# A nanobody against ribosomal protein uL24

The starting design is a 121-residue nanobody (VHH) that sits across several strands, a helical stretch and adjoining loops of large ribosomal subunit protein uL24 from Cytomitobacter.

Target sequence: MNAINLRIKMGDVVIITNGKDKGASGKISLIDKKNMRVIVEGLNMQTMHQKPTNTAQGGIIKREKSMHVSNVAHIENGKPSKTKYVFKNDKKVLVFRKSEKEVRS

Starting design: QVQLVETGGGLVQPGGSLRLSCAASGFTFSDYGMGWARQVPGKGLEWVSYITYDGNTLYQDSVKGRFTISRDNAKSTVYLQMNSLKPEDTAVYYCATGDTIDEFLGFTGSWGQGTQVTVSS

A model of the two together, with the target as the first chain:
Amino acid sequence: MNAINLRIKMGDVVIITNGKDKGASGKISLIDKKNMRVIVEGLNMQTMHQKPTNTAQGGIIKREKSMHVSNVAHIENGKPSKTKYVFKNDKKVLVFRKSEKEVRS
Amino acid sequence: QVQLVETGGGLVQPGGSLRLSCAASGFTFSDYGMGWARQVPGKGLEWVSYITYDGNTLYQDSVKGRFTISRDNAKSTVYLQMNSLKPEDTAVYYCATGDTIDEFLGFTGSWGQGTQVTVSS
């Protein structure tokens, strides 16, 4: 699988745009580019059933389940905000479309 | 068939360090996420750390800042560097696969036989 270009990066603050956590925001803690999924800290909390093995007892954990990247957006002023790339000093930089402020400082 | 072989366990004093290795074969290693889980005596299995196919990492809160997961795709090997070890880190450590973090957390992929880590004063 070749690299997939995503606008999000580790550590970005994003807002959930769909589902039970819609409107909540959090920091990205994992990006799985191959499957187009992310983990957002504290969000999409679910109970997961760990399957036992021949040597280990299974169990139950509660933690962030991944969500598809289509369910997150960059956040500005508490709202989902669209972004664009611009060139600054010969480098491609991600900015918010309306404010043109950099998404990452 | 998939094989995962853990090495590097042993006895270490509190505050010490160990580096676990997991040699993988039987699948296209560079396409899969890998992780470490552990079974503490008298408790169930718990996940420790996960690394995506392209190197993004996640850690359980109790090990953040002390443990580092890494991978070497050329050697089909995943590592767990364990620093500042505590007695509560005593467990059998297992290497496991998962195409996604959710598959790893559910332990629905393949995993190895484990290596014992004992942290004892």

Residues are numbered sequentially along each chain, without an antibody scheme. The binder's CDR2 lies over target Leu30 and its neighbours, while CDR1 reaches target Lys34. CDR3 spans the site from target Lys34 past Ser66 to Gln50 and Lys51, with framework residues alongside. All structures and binding changes described here are computational predictions, not observations. Each mutant is compared with its parent sequence, the best design up to that point.

## 1. D102F

Binder Asp102, in CDR3, rests against target Lys65 and hydrogen-bonds to the backbone and side chain of target Ser66. Incorporating D102F is predicted to reduce affinity. No reliable binding pose emerges, plausibly because a phenyl ring cannot accept the hydrogen bonds that the carboxylate does.

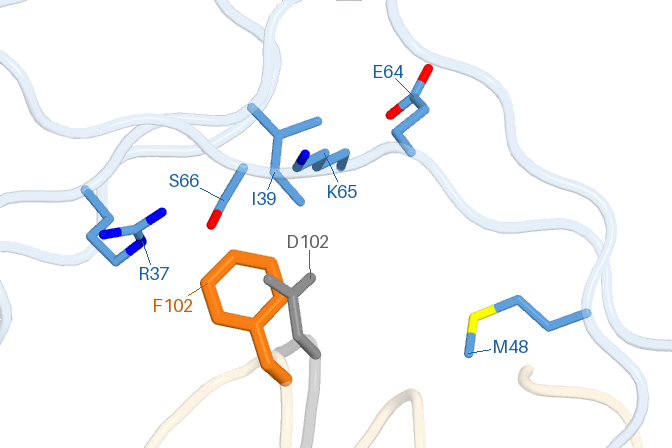
D102F, with the old side chain in gray, the new one in orange and target residues, including Lys65 and Ser66, in blue. Dashes in these pictures mark polar contacts in a single prediction; some don't hold up in repeat predictions, and the text doesn't count them.

## 2. L58N/L105V

Binder Leu58 touches target Ser29. Binder Leu105 lies against target Met48, Ile61 and Arg63, and its backbone bonds to target Gln50. The model estimates that L58N/L105V diminishes binding. The mutant cannot be placed with confidence. Both mutations remove nonpolar surface, but their effects cannot be separated.

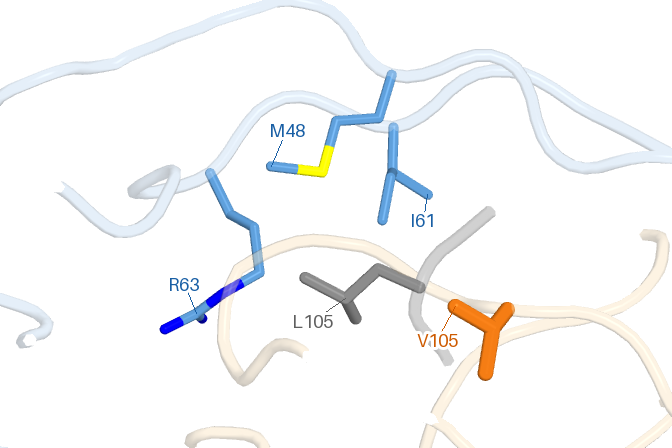
L105V, laid onto the parent's pose, beside target Met48, Ile61 and Arg63.

## 3. T100I/D102N

Binder Thr100 contacts target Asn35, and binder Asp102 bonds to target Ser66. Carrying T100I/D102N, the binder forms a predicted interaction weaker than that of the parent sequence. Its pose is uncertain. Asparagine keeps the shape of aspartate without the charge, so the carboxylate may matter, although T100I could also be responsible.

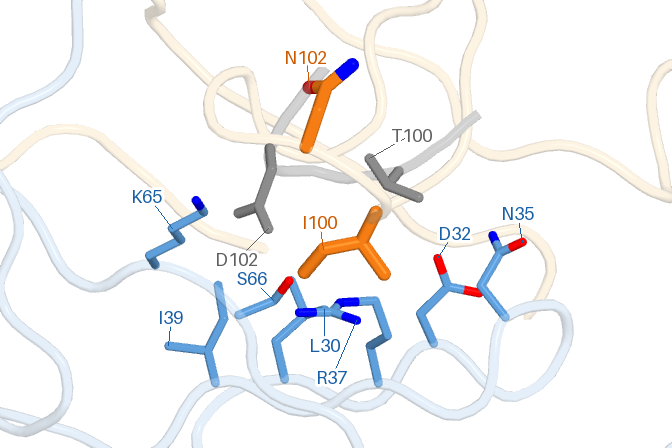
T100I/D102N near target Asn35, Arg37, Lys65 and Ser66.

## 4. Y50I/L105A

Binder Tyr50 leans on target Leu30, and binder Leu105 on target Met48, Ile61 and Arg63. Modelled engagement of the target by the Y50I/L105A mutant persists essentially unchanged, and the parent sequence is kept.

Ile50 still meets target Leu30, whereas Ala105 only grazes target Arg63. Binder Leu45 shifts from target Ala56 to Gln50, which also gains a bond to the backbone of binder Gly106, and binder Ile101 reaches target Asp32. These adjustments may offset the lost packing.

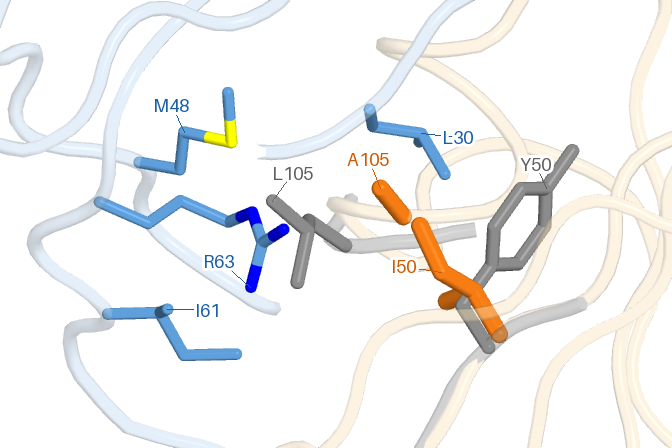
Y50I/L105A with target Leu30, Met48, Ile61 and Arg63.

## 5. D54N/G106Y

Binder Asp54 brushes target Lys33, while binder Gly106 pairs backbone to backbone with target Lys51. With D54N/G106Y introduced, the computed affinity falls. No dependable pose results. Replacing glycine may strain the loop where the backbones meet, but the charge lost at binder position 54 is another candidate.

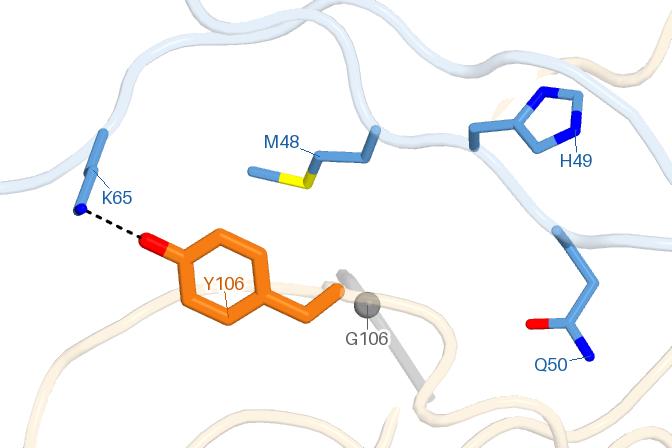
G106Y beside target Met48, His49, Gln50 and Lys65.

## 6. D102T

The carboxylate of binder Asp102 holds target Ser66, next to target Lys65. Incorporating D102T is expected to reduce affinity. The complex is poorly defined. Threonine can hydrogen-bond, but it is shorter and neutral, and the results with phenylalanine and asparagine also fit a need for aspartate's charge and geometry.

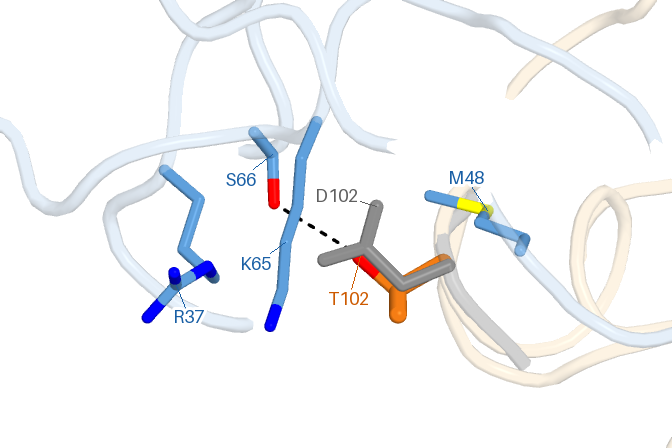
D102T among target Arg37, Met48, Lys65 and Ser66.

## 7. D31A

Binder Asp31, in CDR1, hydrogen-bonds to target Lys34 through its backbone. The model estimates that D31A does not appreciably change binding, so the parent sequence stands. Ala31 makes the same bond, which suggests that the side chain contributes little in this arrangement.

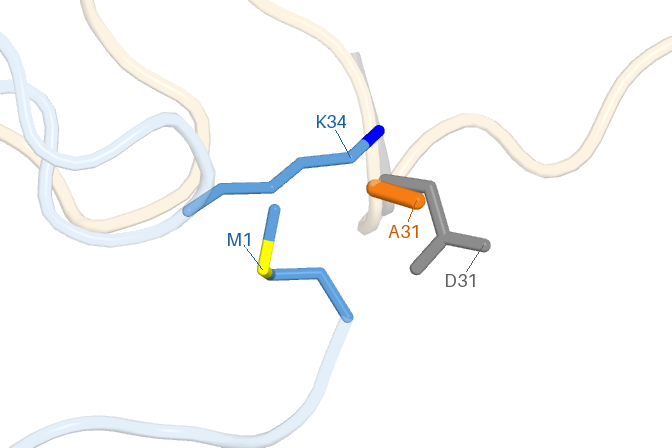
D31A near target Met1 and Lys34.

## 8. I101F

Binder Ile101, in CDR3, sits on the nonpolar patch formed by target Leu30 and Ile39. Carrying I101F, the binder forms an interaction predicted to be stronger than that of the parent sequence, and the mutation is carried forward.

Phe101 keeps target Ile39 and exchanges Leu30 for Arg63. The larger, flat ring probably suits this spot because it can cover an aliphatic side chain while also lying against an arginine, a common partner for aromatic groups.

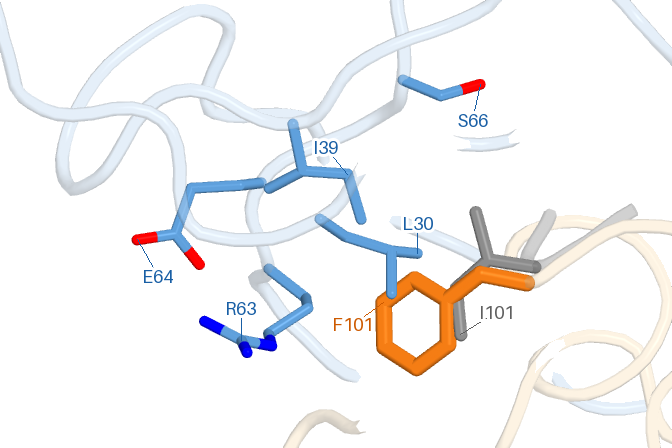
I101F with target Leu30, Ile39 and Arg63.

## 9. L58I

In the new parent sequence, binder Leu58 of CDR2 only skims target Ser29, Leu30, Ile39 and Arg63. Predicted engagement of the target by the L58I mutant intensifies, and L58I joins I101F in the parent sequence.

Ile58 settles against target Leu30. Elsewhere, binder Gln39 gives up target Ala56 for a bond to the backbone of Thr55, binder Thr108 meets target Lys51, and binder Leu105 leaves target Met48 and Arg63. Since leucine and isoleucine are isomers, shape is the likely cause: branching nearer the backbone may place the same nonpolar bulk more snugly.

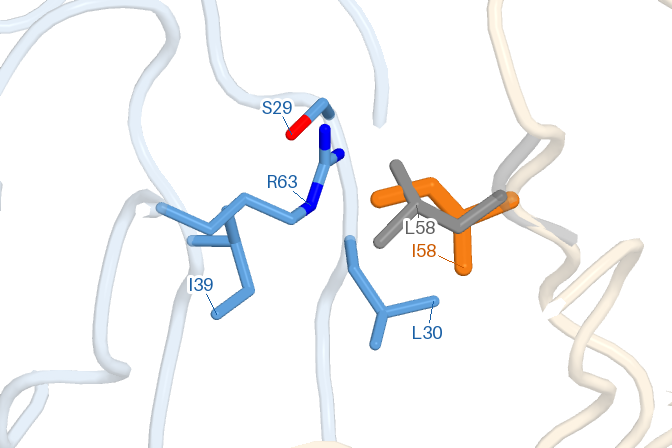
L58I among target Ser29, Leu30, Ile39 and Arg63.

## 10. D31N

Binder Asp31 still meets target Lys34 through its backbone. With D31N introduced, the computed affinity holds steady, and the mutation is not adopted. Asn31 preserves the bond, and binder Thr52 gains contact with target Asp32. As with alanine, a main-chain contact seems indifferent to the change of side chain.

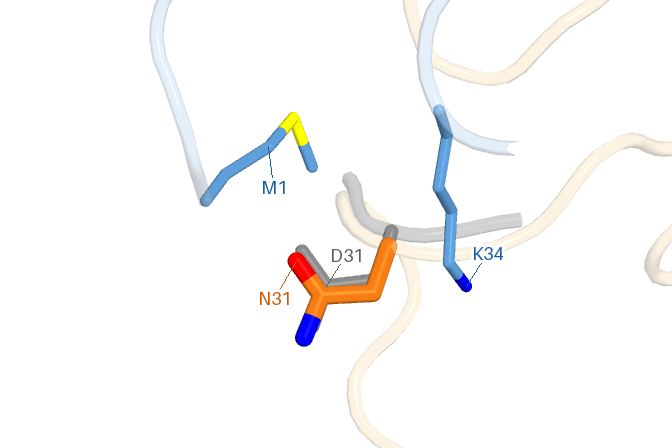
D31N beside target Met1 and Lys34.

## 11. D99R

Binder Asp99, in CDR3, forms a salt bridge with target Lys34, and its backbone bonds to target Asn35. Incorporating D99R is predicted to reduce affinity sharply.

Arg99 retains the backbone bond, and binder Leu105 regains target Met48 and Arg63, but the salt bridge is gone. The likely cost is that target Lys34 is left without an acidic partner and has another positive charge nearby.

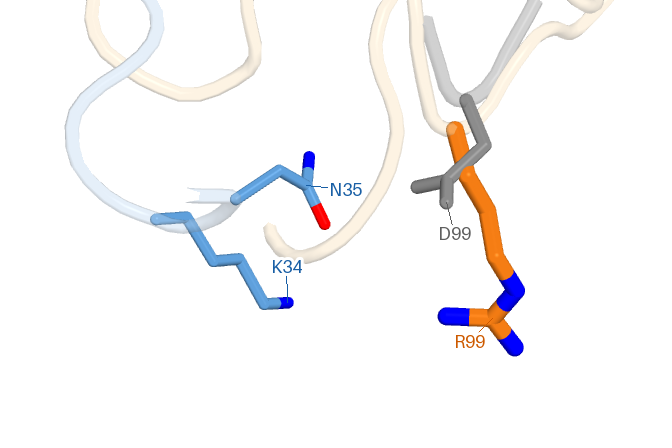
D99R with target Lys34 and Asn35.

## 12. G106Y/T108K

Binder Gly106 and Thr108 both engage target Lys51, by backbone pairing and by packing respectively. The model estimates that G106Y/T108K greatly diminishes binding.

Tyr106 lies on target Met48 and bonds through its backbone to target Gln50, while Lys108 finds no lasting partner. Binder Gln39 loses its bond to target Thr55, and binder Ile58 reaches target Ile39. Target Glu41 gains a salt bridge with binder Lys64 but also nears the like charge of binder Asp61. Losing the hold on target Lys51 probably matters, whether through tyrosine's bulk, repulsion between lysines or both.

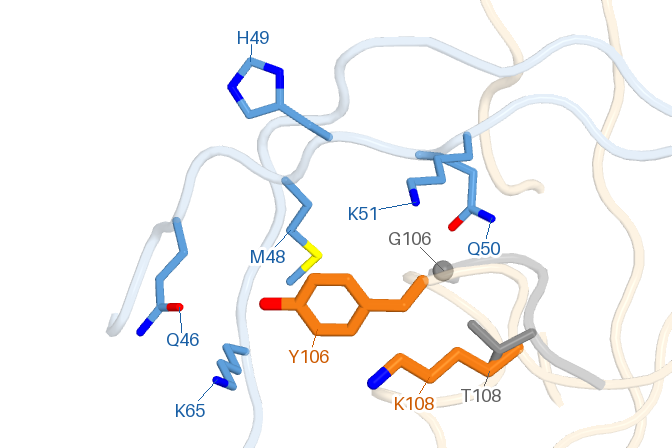
G106Y/T108K near target Met48, Gln50 and Lys51.

## 13. N56M

Binder Asn56, in CDR2, touches target Met10 and hydrogen-bonds to the backbone of target Ile31. Carrying N56M, the binder forms a modelled interaction far weaker than that of the parent sequence. No trustworthy pose is found. Methionine might seem a good neighbour for another methionine, but it lacks the amide that probably ties this loop to the target backbone.

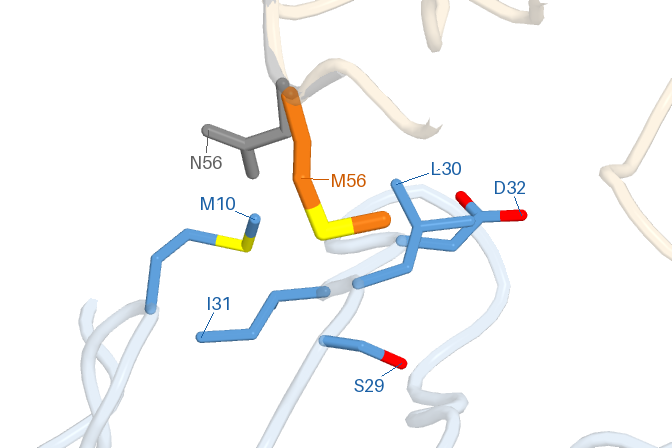
N56M, laid onto the parent's pose, near target Met10, Leu30 and Ile31.

## 14. D31M/T100Y

The backbone of binder Asp31 bonds to target Lys34, and binder Thr100 rests on target Asn35. Predicted engagement of the target by the D31M/T100Y mutant wanes markedly. Its contacts cannot be assigned reliably. Binder position 31 tolerates alanine and asparagine, so crowding by Tyr100 is the likelier cause, though neither mutation is tested alone.

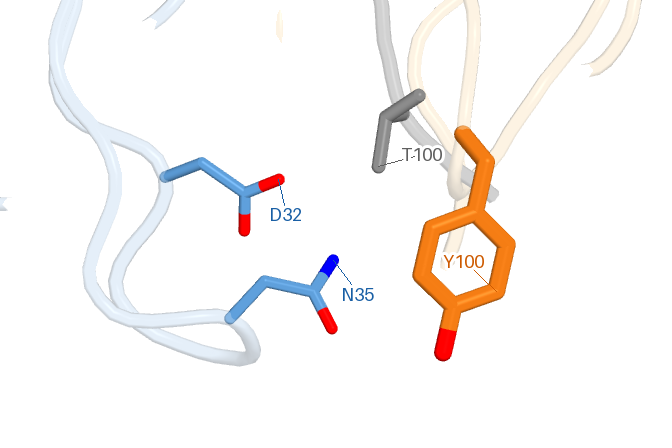
T100Y beside target Asp32 and Asn35.

## 15. I58L/F107L

Binder Ile58 contacts target Leu30, and binder Phe107 lies against target Gln50. With I58L/F107L introduced, the computed affinity falls steeply. The pose is unresolved. Reversing the favourable L58I presumably explains part of the loss, and removing the ring from binder position 107 may add to it.

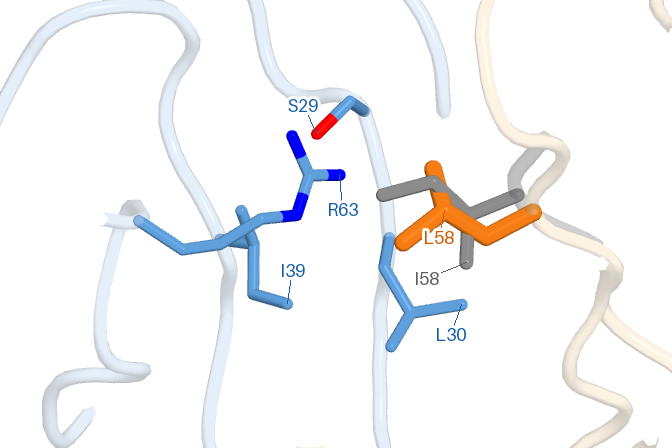
I58L with target Ser29, Leu30, Ile39 and Arg63.

## 16. D54E/D99S

Binder Asp54 makes glancing contact with target Lys33, and binder Asp99 pairs with target Lys34 and bonds to Asn35. Incorporating D54E/D99S is expected to reduce affinity severely.

Glu54 now rests against target Lys33, but Ser99 scarcely reaches target Asp32 and Asn35. Binder Tyr53 gains a bond to the backbone of target Lys34, and binder Leu105 regains target Met48 and Arg63. These additions apparently cannot replace the salt bridge, although D54E may carry its own cost.

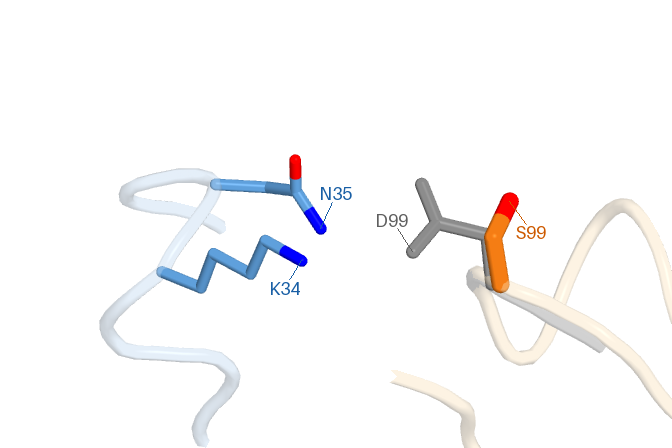
D99S near target Lys34 and Asn35.

## 17. D54P

Binder Asp54 sits in CDR2, just within reach of target Lys33. The model estimates that D54P strongly diminishes binding. No convincing pose remains, and so slight a contact does not explain the loss. Proline restricts the backbone and removes its amide hydrogen, which may distort the loop carrying binder Tyr53 and Asn56.

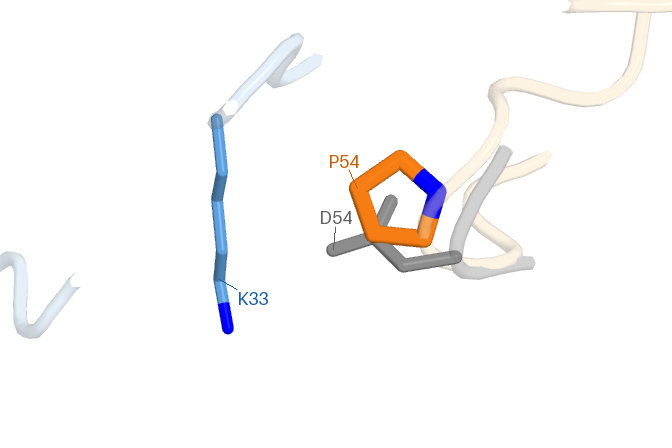
D54P, laid onto the parent's pose, beside target Lys33.

## 18. D99T

Binder Asp99 offers its charge to target Lys34 and its backbone to target Asn35. Carrying D99T, the binder forms an interaction computed to be weaker than that of the parent sequence. Thr99 keeps the backbone bond, and binder Leu105 gains packing against target Met48, Ile61 and Arg63. Again, the unpaired target Lys34 is the probable liability.

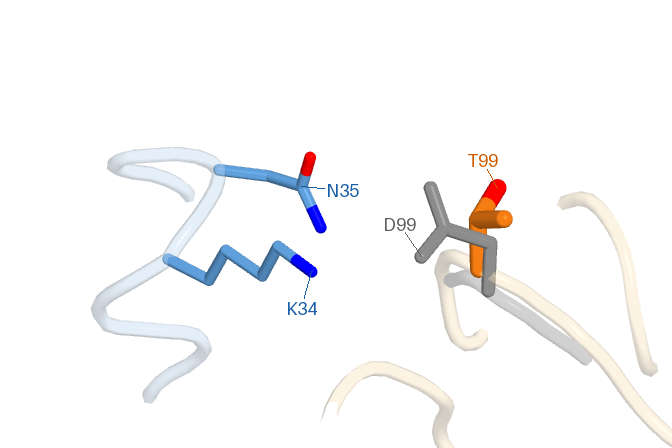
D99T beside target Lys34 and Asn35.

## 19. Y53S/D99R

Binder Tyr53 lies across target Met1, Lys33 and Lys34, and binder Asp99 forms the salt bridge to Lys34. Predicted engagement of the target by the Y53S/D99R mutant intensifies, and both mutations are kept.

Ser53 only grazes target Lys34, and Arg99 keeps just the backbone bond to target Asn35. Binder Asp31, however, trades its backbone bond to target Lys34 for packing and a salt bridge, while binder Thr52 gains target Asp32. D99R alone is strongly unfavourable in the same parent sequence, so Y53S makes the difference between those two mutants. Removing the ring plausibly lets the lysine reach a different aspartate. Whether Y53S would help alone is unknown.

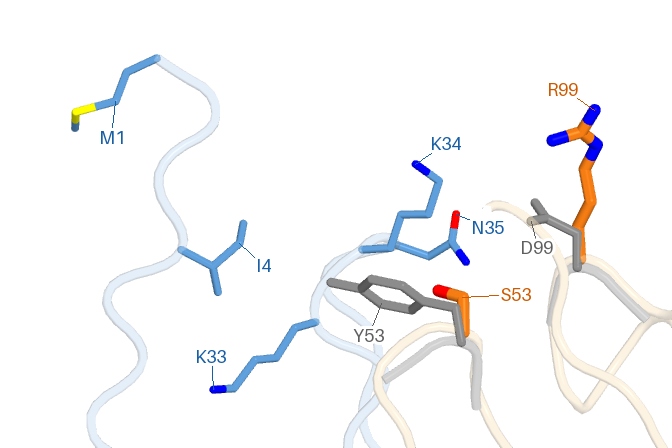
Y53S/D99R with target Met1, Lys33, Lys34 and Asn35.

## The resulting design

The best design overall carries Y53S/L58I/D99R/I101F. It has a confidently modelled interface and is predicted to bind far better than the starting design.

Final sequence: QVQLVETGGGLVQPGGSLRLSCAASGFTFSDYGMGWARQVPGKGLEWVSYITSDGNTIYQDSVKGRFTISRDNAKSTVYLQMNSLKPEDTAVYYCATGRTFDEFLGFTGSWGQGTQVTVSS

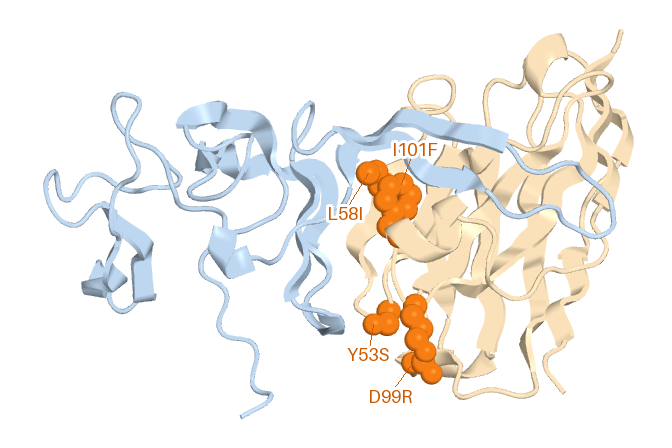
The whole final complex, with the target in pale blue, the binder in pale orange and the side chains changed by Y53S/L58I/D99R/I101F as orange spheres.

## What this target wants from a binder

The predictions favour closely fitted nonpolar side chains over target Leu30, Ile39 and Arg63: phenylalanine at binder position 101 and isoleucine at 58. They also favour an acidic partner for target Lys34. Binder Asp99 can supply it, as can Asp31 when Ser53 and Arg99 are present, so a side chain that looks dispensable in one sequence may matter in another.

Around these contacts, the predictions favour keeping binder Asp102 for target Ser66 and binder Asn56 for the backbone of target Ile31. Evidence from paired mutations, which is less certain, supports keeping binder Thr100 at target Asn35, binder Phe107 at target Gln50, and binder Gly106 and Thr108 at target Lys51.

The changes to avoid, according to the model, are leaving target Lys34 without a carboxylate, replacing binder Asp102 with a neutral residue, removing the amide of binder Asn56, placing proline at binder position 54 and, more tentatively, adding bulk at binder positions 100 and 106.